A nanobody against the ribonuclease VapC

The starting design is a 118-residue nanobody (VHH) that rests all three of its CDR loops and part of its framework against ribonuclease VapC from Halobacteriales. Every structure and outcome described here is a prediction from a structural model, and none has been verified by measurement.

Target sequence: MLFLDTSAILAYKRDESDAVSYLDDNEPWFTSTICIYEFVNGAMWRDDISAHVARQSIGGVRSIDLSETVAMEAARIQNELRHGGDEMSVRDLLIAATARSTGAELVVADEDFETEYLTDLMTVTNLRN

Starting nanobody: QVQLQESGGGLVQPGGSLRLSCAASGSISSIKHEGWYRQVPGKERELVATIYDDGDTNFADSARGRFTISRGNAKNTVYLQMNNLKPEDTAVYYCWSLVQNDAPRLTWGQGTQVTVSS

Computed backbone of the complex, before any changes:
Amino acid sequence: MLFLDTSAILAYKRDESDAVSYLDDNEPWFTSTICIYEFVNGAMWRDDISAHVARQSIGGVRSIDLSETVAMEAARIQNELRHGGDEMSVRDLLIAATARSTGAELVVADEDFETEYLTDLMTVTNLRN
Amino acid sequence: QVQLQESGGGLVQPGGSLRLSCAASGSISSIKHEGWYRQVPGKERELVATIYDDGDTNFADSARGRFTISRGNAKNTVYLQMNNLKPEDTAVYYCWSLVQNDAPRLTWGQGTQVTVSS
């Protein structure tokens, strides 16, 4: 059972062998509403399609809303990270905190996604490692 | 909170059928997605079936065409109908729910044993 970052969704859509193999073995798939926005907006621009058509192209991935409880927890995590000099981007942190709340494995495919602190808090896999 | 209780496991002959039930209690209106995993001894848990909040379903390849998943009327029970059972279906079956009230959370049942043997 996986929680997908936008980069993992894109890697799967591009038929990248590592992503296809990993995701196909670990259903169901969830993502953040933030990632839905990123994928849909990018696909509308790249493919000149409607938002609805873009969303249906990843209909196998179900979105999870950002809750206030998760946002509060993300704020506490960021405060702790700042004290250690390890601040994350707000986007990455909110996605990770949503995934952590579910207990599902966060999957990213982005060499720039900082996962070091997260491995103490949750299960995370970066396909670009 | 949501608590899950599996039932309907047991011993069955190859080619037989079983119906598993997952009864939910507590804040059941917060349940969005539900499903079944199984664990063969010495292996990791694997998907069997999912039912989403809109009624869409998904199945592992090993279950597709033999198993069905459904909800009861009040959304407090999920059923897994398993037909044409094979020895390789022998596992502990766990129901799960994705619950979202204050925060999204996966909840698991304790498991029910299914044994397919002559």

Residues are numbered sequentially along each chain, without an antibody numbering scheme. The binder's Y37, W96, L106 and W108 gather around the target's M1, while its H33, W96 and L98 cover the target's strand residue F30. In CDR2, Y52 lies against the target's R62, and D53, D54 and D56 form salt bridges with it. CDR3 reaches across to the target's helices, where the binder's P104 and L106 make backbone hydrogen bonds with T102. Each step alters the working design, the best found up to that point, and is compared with it.

The first step, Y52D in CDR2, is predicted to bind far worse, and the model cannot place the nanobody reliably. The tyrosine lies against the target's R62. Aspartate might seem a natural partner for arginine, but it probably sacrifices a broad contact surface while crowding more negative charge into an already acidic loop.

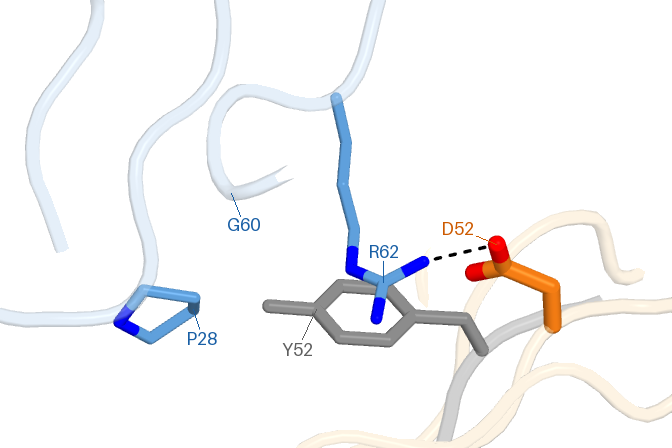
Y52D is shown near the target's P28, G60 and R62, with the old side chain in gray, the new one in orange and target residues in blue. Dashes in these pictures mark polar contacts in a single prediction; a bond that most other predictions lack is treated as absent in the text.

The second step combines Y52F, Q100E and L106I, and the predicted effect is strongly negative. The residue beside the target's R62 loses its hydroxyl, a CDR3 residue that grazes the target's I64 and D65 becomes acidic, and the leucine against the target's M1, T102 and A104 changes shape. No dependable complex emerges, and the loss cannot be assigned to one substitution.

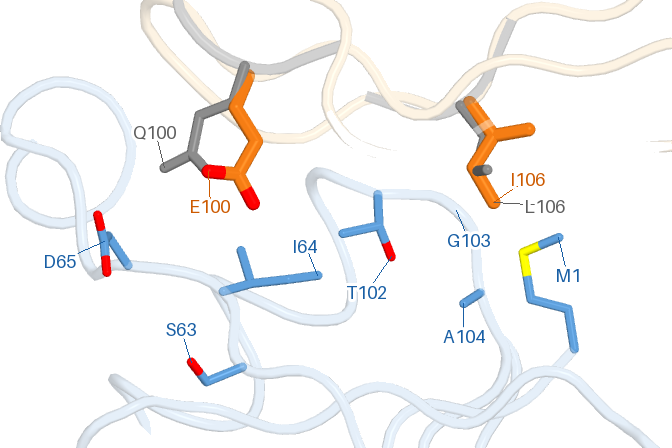
L106I and Q100E are overlaid on the earlier design's pose, near the target's M1, I64, D65, T102 and A104.

Together, D54S, D56W and W96N are predicted to destabilize the complex severely, leaving its arrangement uncertain. The aspartates had formed salt bridges with the target's R62, and the tryptophan had covered the target's M1, P28 and F30. Removing the charges and shrinking a large aromatic group to a small amide could each be costly.

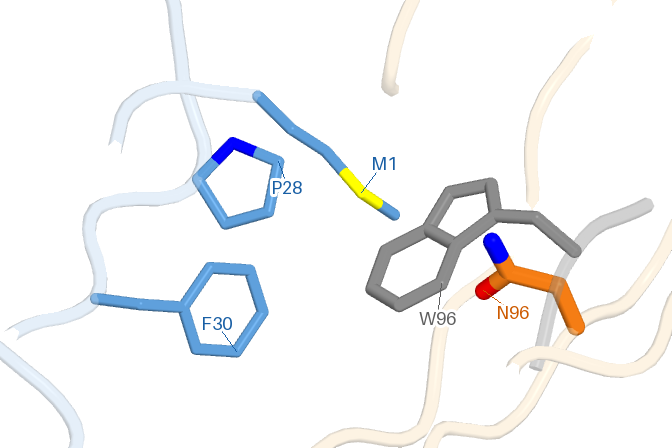
W96N is shown with the target's M1, P28 and F30.

With Y52P and D102A, predicted affinity is much lower and the binding mode is unresolved. Proline removes the ring beside the target's R62 and constrains the CDR2 backbone. The binder's D102 bonds to the target's S67 and T69 through its own backbone, which alanine could in principle also do, although the side chain may help shape the loop. Their separate effects are unknown.

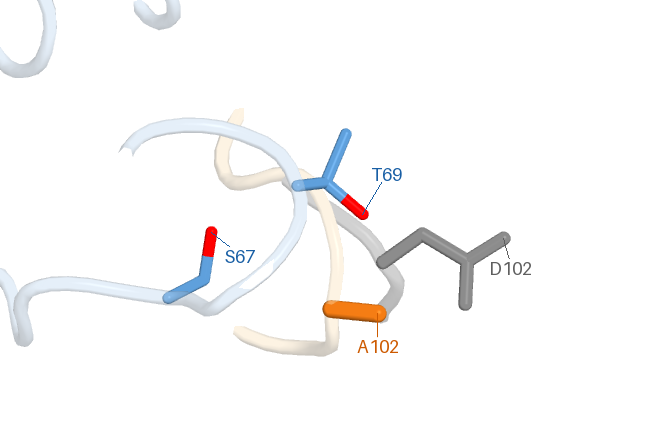
D102A is shown with the target's S67 and T69.

The next step makes D54Y, N58H and L106I, and is predicted to bind much worse, with no trustworthy placement. It removes a salt bridge to the target's R62, replaces the asparagine that hydrogen-bonds to the target's E27, and alters the side chain beside the target's M1. The lost polar contacts are plausible causes, but neither is tested alone.

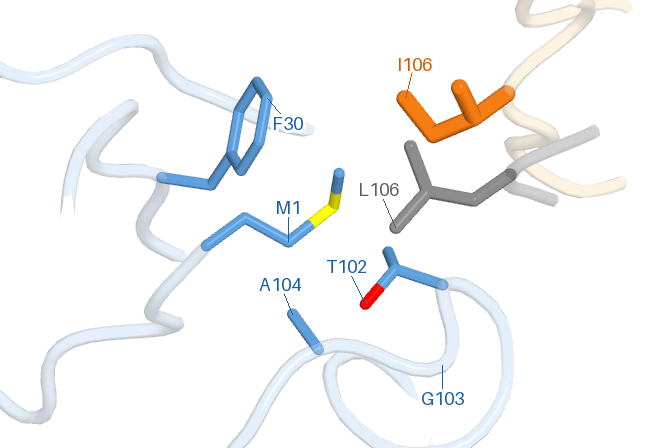
L106I is shown with the target's M1, F30, T102 and A104.

For Q100H alone, the predicted effect is sharply negative, and the model no longer settles on a complex. The glutamine only brushes the target's I64 and D65, so its contacts do not explain a loss this large. A lightly engaged position is evidently not always free to vary.

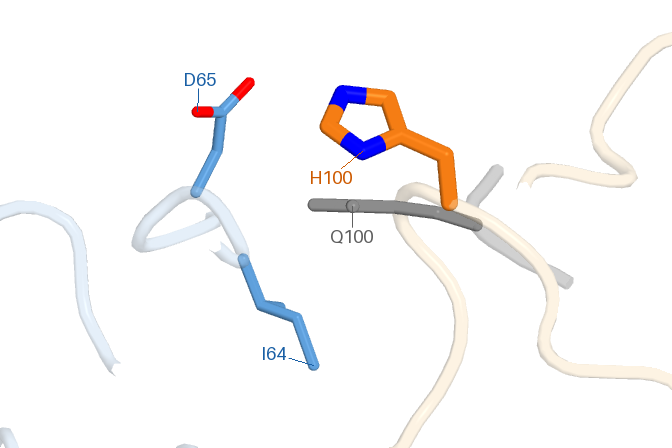
Q100H is overlaid on the earlier design's pose, beside the target's I64 and D65.

The combination of D53P, N58F and D102T is predicted to destabilize the complex greatly. It gives up a salt bridge to the target's R62 and the side chain that bonds to the target's E27, and puts a beta-branched residue where the binder's backbone meets the target's S67 and T69. Proline and threonine may also reshape their loops, but the resulting structure is too uncertain to tell.

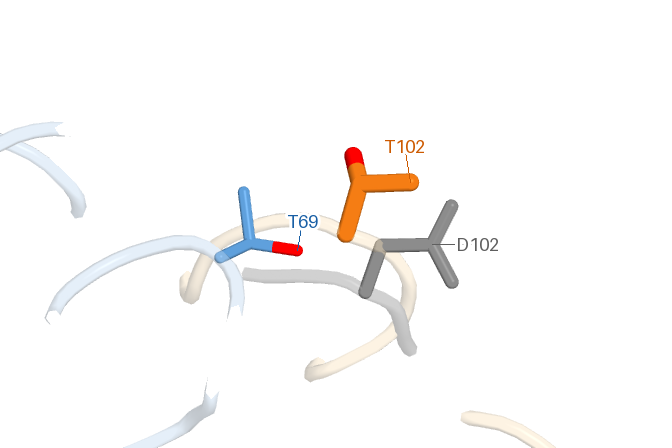
D102T is shown with the target's T69.

Changing CDR3 with L98N, Q100I and L106K gives far lower predicted affinity and no clear binding geometry. The binder's L98 had touched the target's F30, I64 and T102, and its L106 the target's M1, T102 and A104. An amide and a charged amine probably suit these largely nonpolar surfaces poorly, though the isoleucine at position 100 may contribute too.

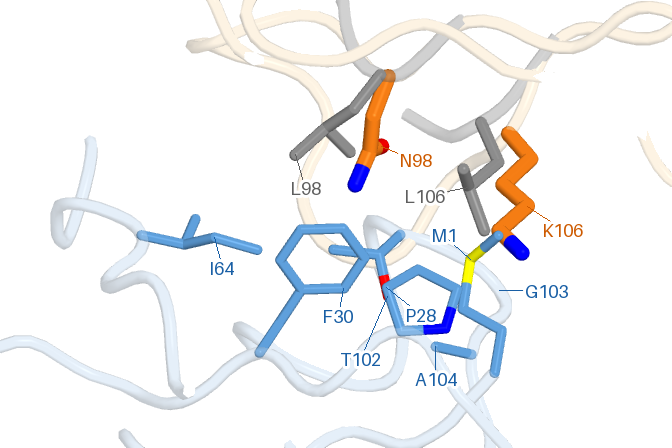
L106K and L98N are overlaid on the earlier design's pose, near the target's M1, F30, I64, T102 and A104.

The pair Q100Y and A103R is predicted to bind far worse, again without a reliable placement. Both enlarge CDR3 side chains, one near the target's I64 and D65 and the other against the target's helical T69. Crowding is a possible explanation. The starting design remains the working design.

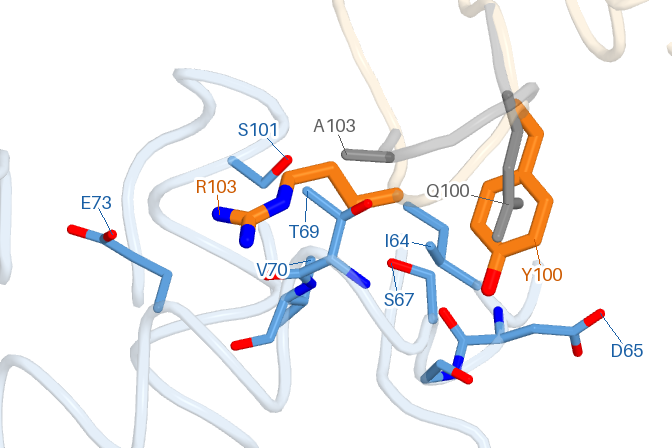
Q100Y and A103R are overlaid on the earlier design's pose, near the target's I64, D65, S67, T69 and V70.

The tenth step pairs H33Y with L106I and is predicted to bind better, so it becomes the working design. In CDR1, histidine had touched only the target's F30. Tyrosine keeps that contact, reaches the target's R62 and hydrogen-bonds to the backbone of S63, as a longer aromatic side chain with a polar tip is well suited to do. Isoleucine preserves the leucine's contacts, including the backbone pairing with the target's T102.

Elsewhere, the binder's K32 gains a bond to the target's S63 backbone and its Q100 settles against the target's D65, while its D102 loses the bond to the target's T69. The new contacts suggest that tyrosine is the main contributor, but the substitutions are not separated. Isoleucine at 106, present in two earlier unfavorable combinations, is at least tolerated here.

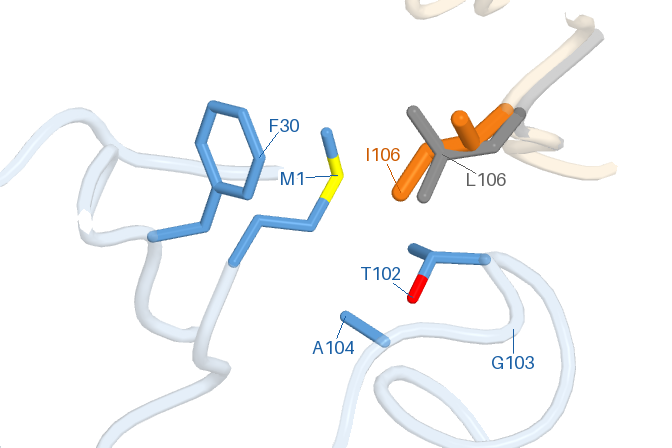
L106I is shown with the target's M1, F30, T102 and A104.

Y33R is predicted to destabilize the complex heavily, and the nanobody's position becomes uncertain. The tyrosine had bridged the target's F30, R62 and S63. Arginine lacks the aromatic ring that both histidine and tyrosine offer, and would bring positive charge near the target's R62, either of which could account for the result.

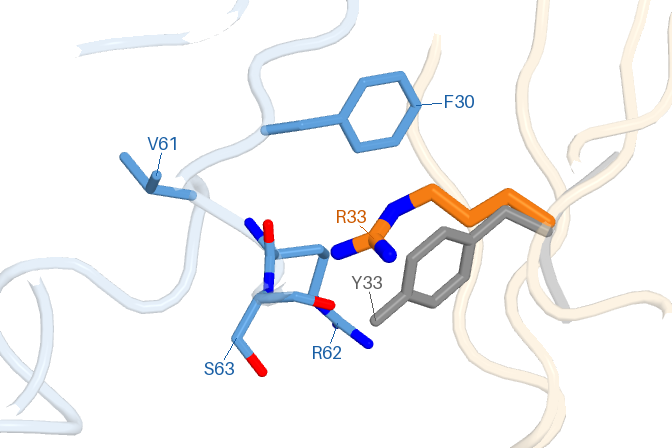
Y33R is overlaid on the earlier design's pose, near the target's F30, V61, R62 and S63.

P104A leaves predicted affinity about the same, and the working design keeps its proline. Alanine gives up the ring's contacts with the target's I64, S101 and T102, yet retains the backbone hydrogen bonds to S101 and T102. Nearby, the binder's D102 now bonds to the target's S67 through its side chain instead of its backbone. The backbone bonds at position 104 appear to matter more than the ring.

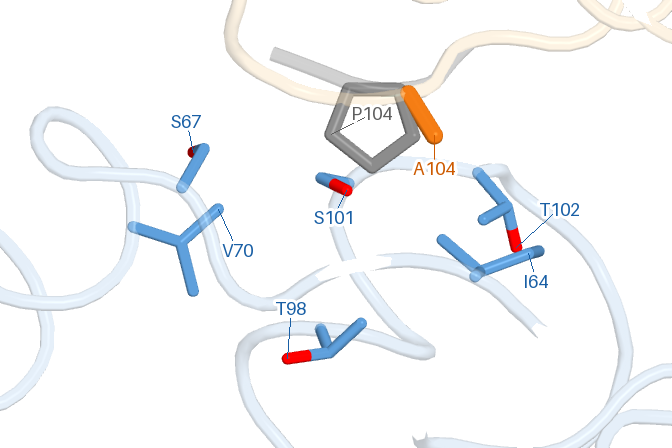
P104A is shown with the target's I64, V70, T98, S101 and T102.

R105V is predicted to stabilize the complex and is carried forward. Arginine and valine alike make only glancing contact with the target's S101 and T102. The visible change is at the binder's D102, whose side chain gains hydrogen bonds to the target's S67 and to the backbone of E68 and T69. The benefit may therefore be indirect, with valine favoring a CDR3 shape that fits the target better.

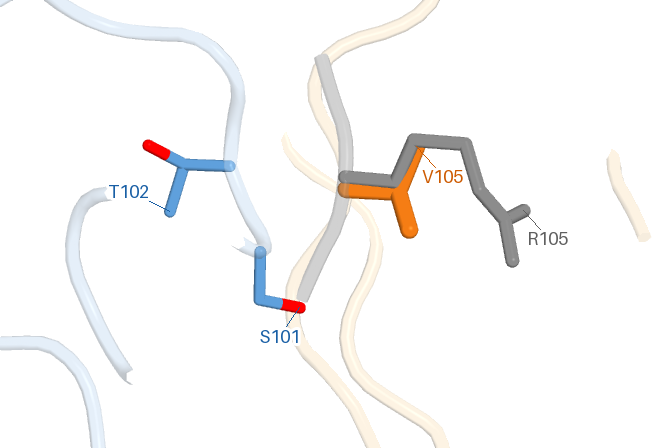
R105V is shown with the target's S101 and T102.

For N58L, Q100E and N101D together, the predicted effect is positive, and all three enter the working design. Leucine trades a hydrogen bond to the target's E27 for nonpolar contact with E27 and P28. Glutamate keeps the bond to the target's D65 backbone that glutamine has by now formed, and shifts its side-chain contact from D65 to I64, although its charge lies close to that of D65. Position 101 has no lasting contact with the target before or after.

The binder's D102 loses its recently gained side-chain bonds but recovers a backbone bond to the target's T69, and its P104 touches the target's V70 again. No single substitution can be credited. Q100E was also part of the unfavorable second step, so its value may depend on its surroundings.

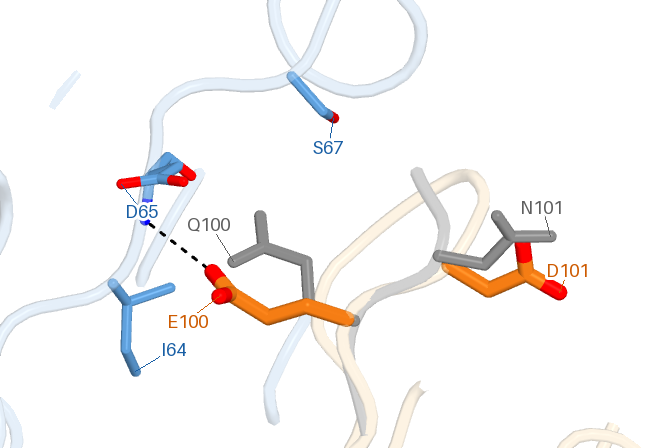
Q100E and N101D are shown with the target's I64, D65 and S67.

With P104V, the nanobody is predicted to bind far worse. Valine keeps contact with the target's I64 and the backbone bond to S101, but loses contact with V70, S101 and T102 through its side chain. The binder's residues 104 and 106 both lose their backbone pairing with the target's T102. Since alanine preserved that pairing with little effect, the likely problem is that a branched side chain pushes the loop out of position.

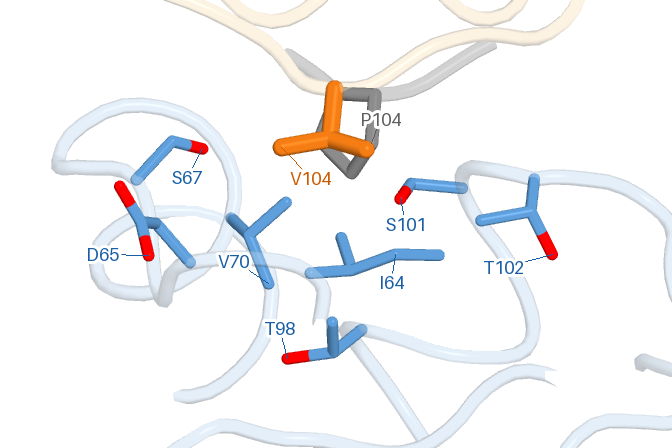
P104V is shown with the target's I64, V70, T98, S101 and T102.

A103L lowers predicted affinity and is not kept. Alanine touches only the target's T69, whereas leucine also reaches V70 and S101. These added contacts do not explain the decline, though the larger side chain may fit awkwardly against the helices.

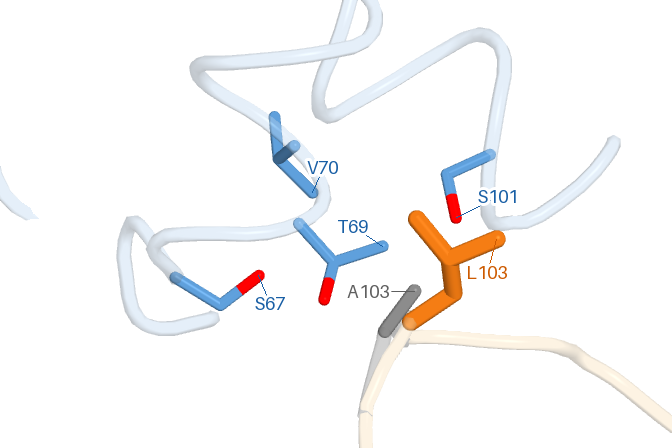
A103L is shown with the target's S67, T69, V70 and S101.

The best design overall is the one from the fourteenth step, carrying H33Y, N58L, Q100E, N101D, R105V and L106I. It is predicted to bind far better than the starting design, and its interface is modelled with confidence.

Final nanobody: QVQLQESGGGLVQPGGSLRLSCAASGSISSIKYEGWYRQVPGKERELVATIYDDGDTLFADSARGRFTISRGNAKNTVYLQMNNLKPEDTAVYYCWSLVEDDAPVITWGQGTQVTVSS

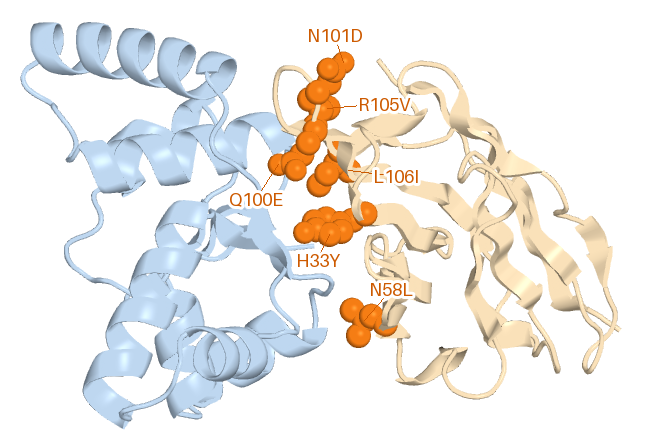
The whole final complex is shown with the target in pale blue, the binder in pale orange and the side chains that differ from the start as orange spheres.

Against this target, the predictions favor aromatic and aliphatic cover for M1, P28, F30 and I64, supplied by the binder's Y37, L58, W96, L98, I106 and W108. Around the target's R62 they favor tyrosines at binder positions 33 and 52, with the former also bonding to the S63 backbone, and aspartates at 54 and 56. Along the target's helices, they favor a CDR3 whose backbone pairs with T102, with alanine at 103, proline or alanine at 104, and valine over arginine at 105.

The predictions disfavor arginine at 33, aspartate at 52, histidine at 100, leucine at 103 and valine at 104. Combinations that remove CDR2's acidic residues or put polar side chains at 96, 98 or 106 also fare poorly, although their individual costs are unknown. Near the target's helices, preserving the fit of the backbone appears to count for more than adding side-chain contact.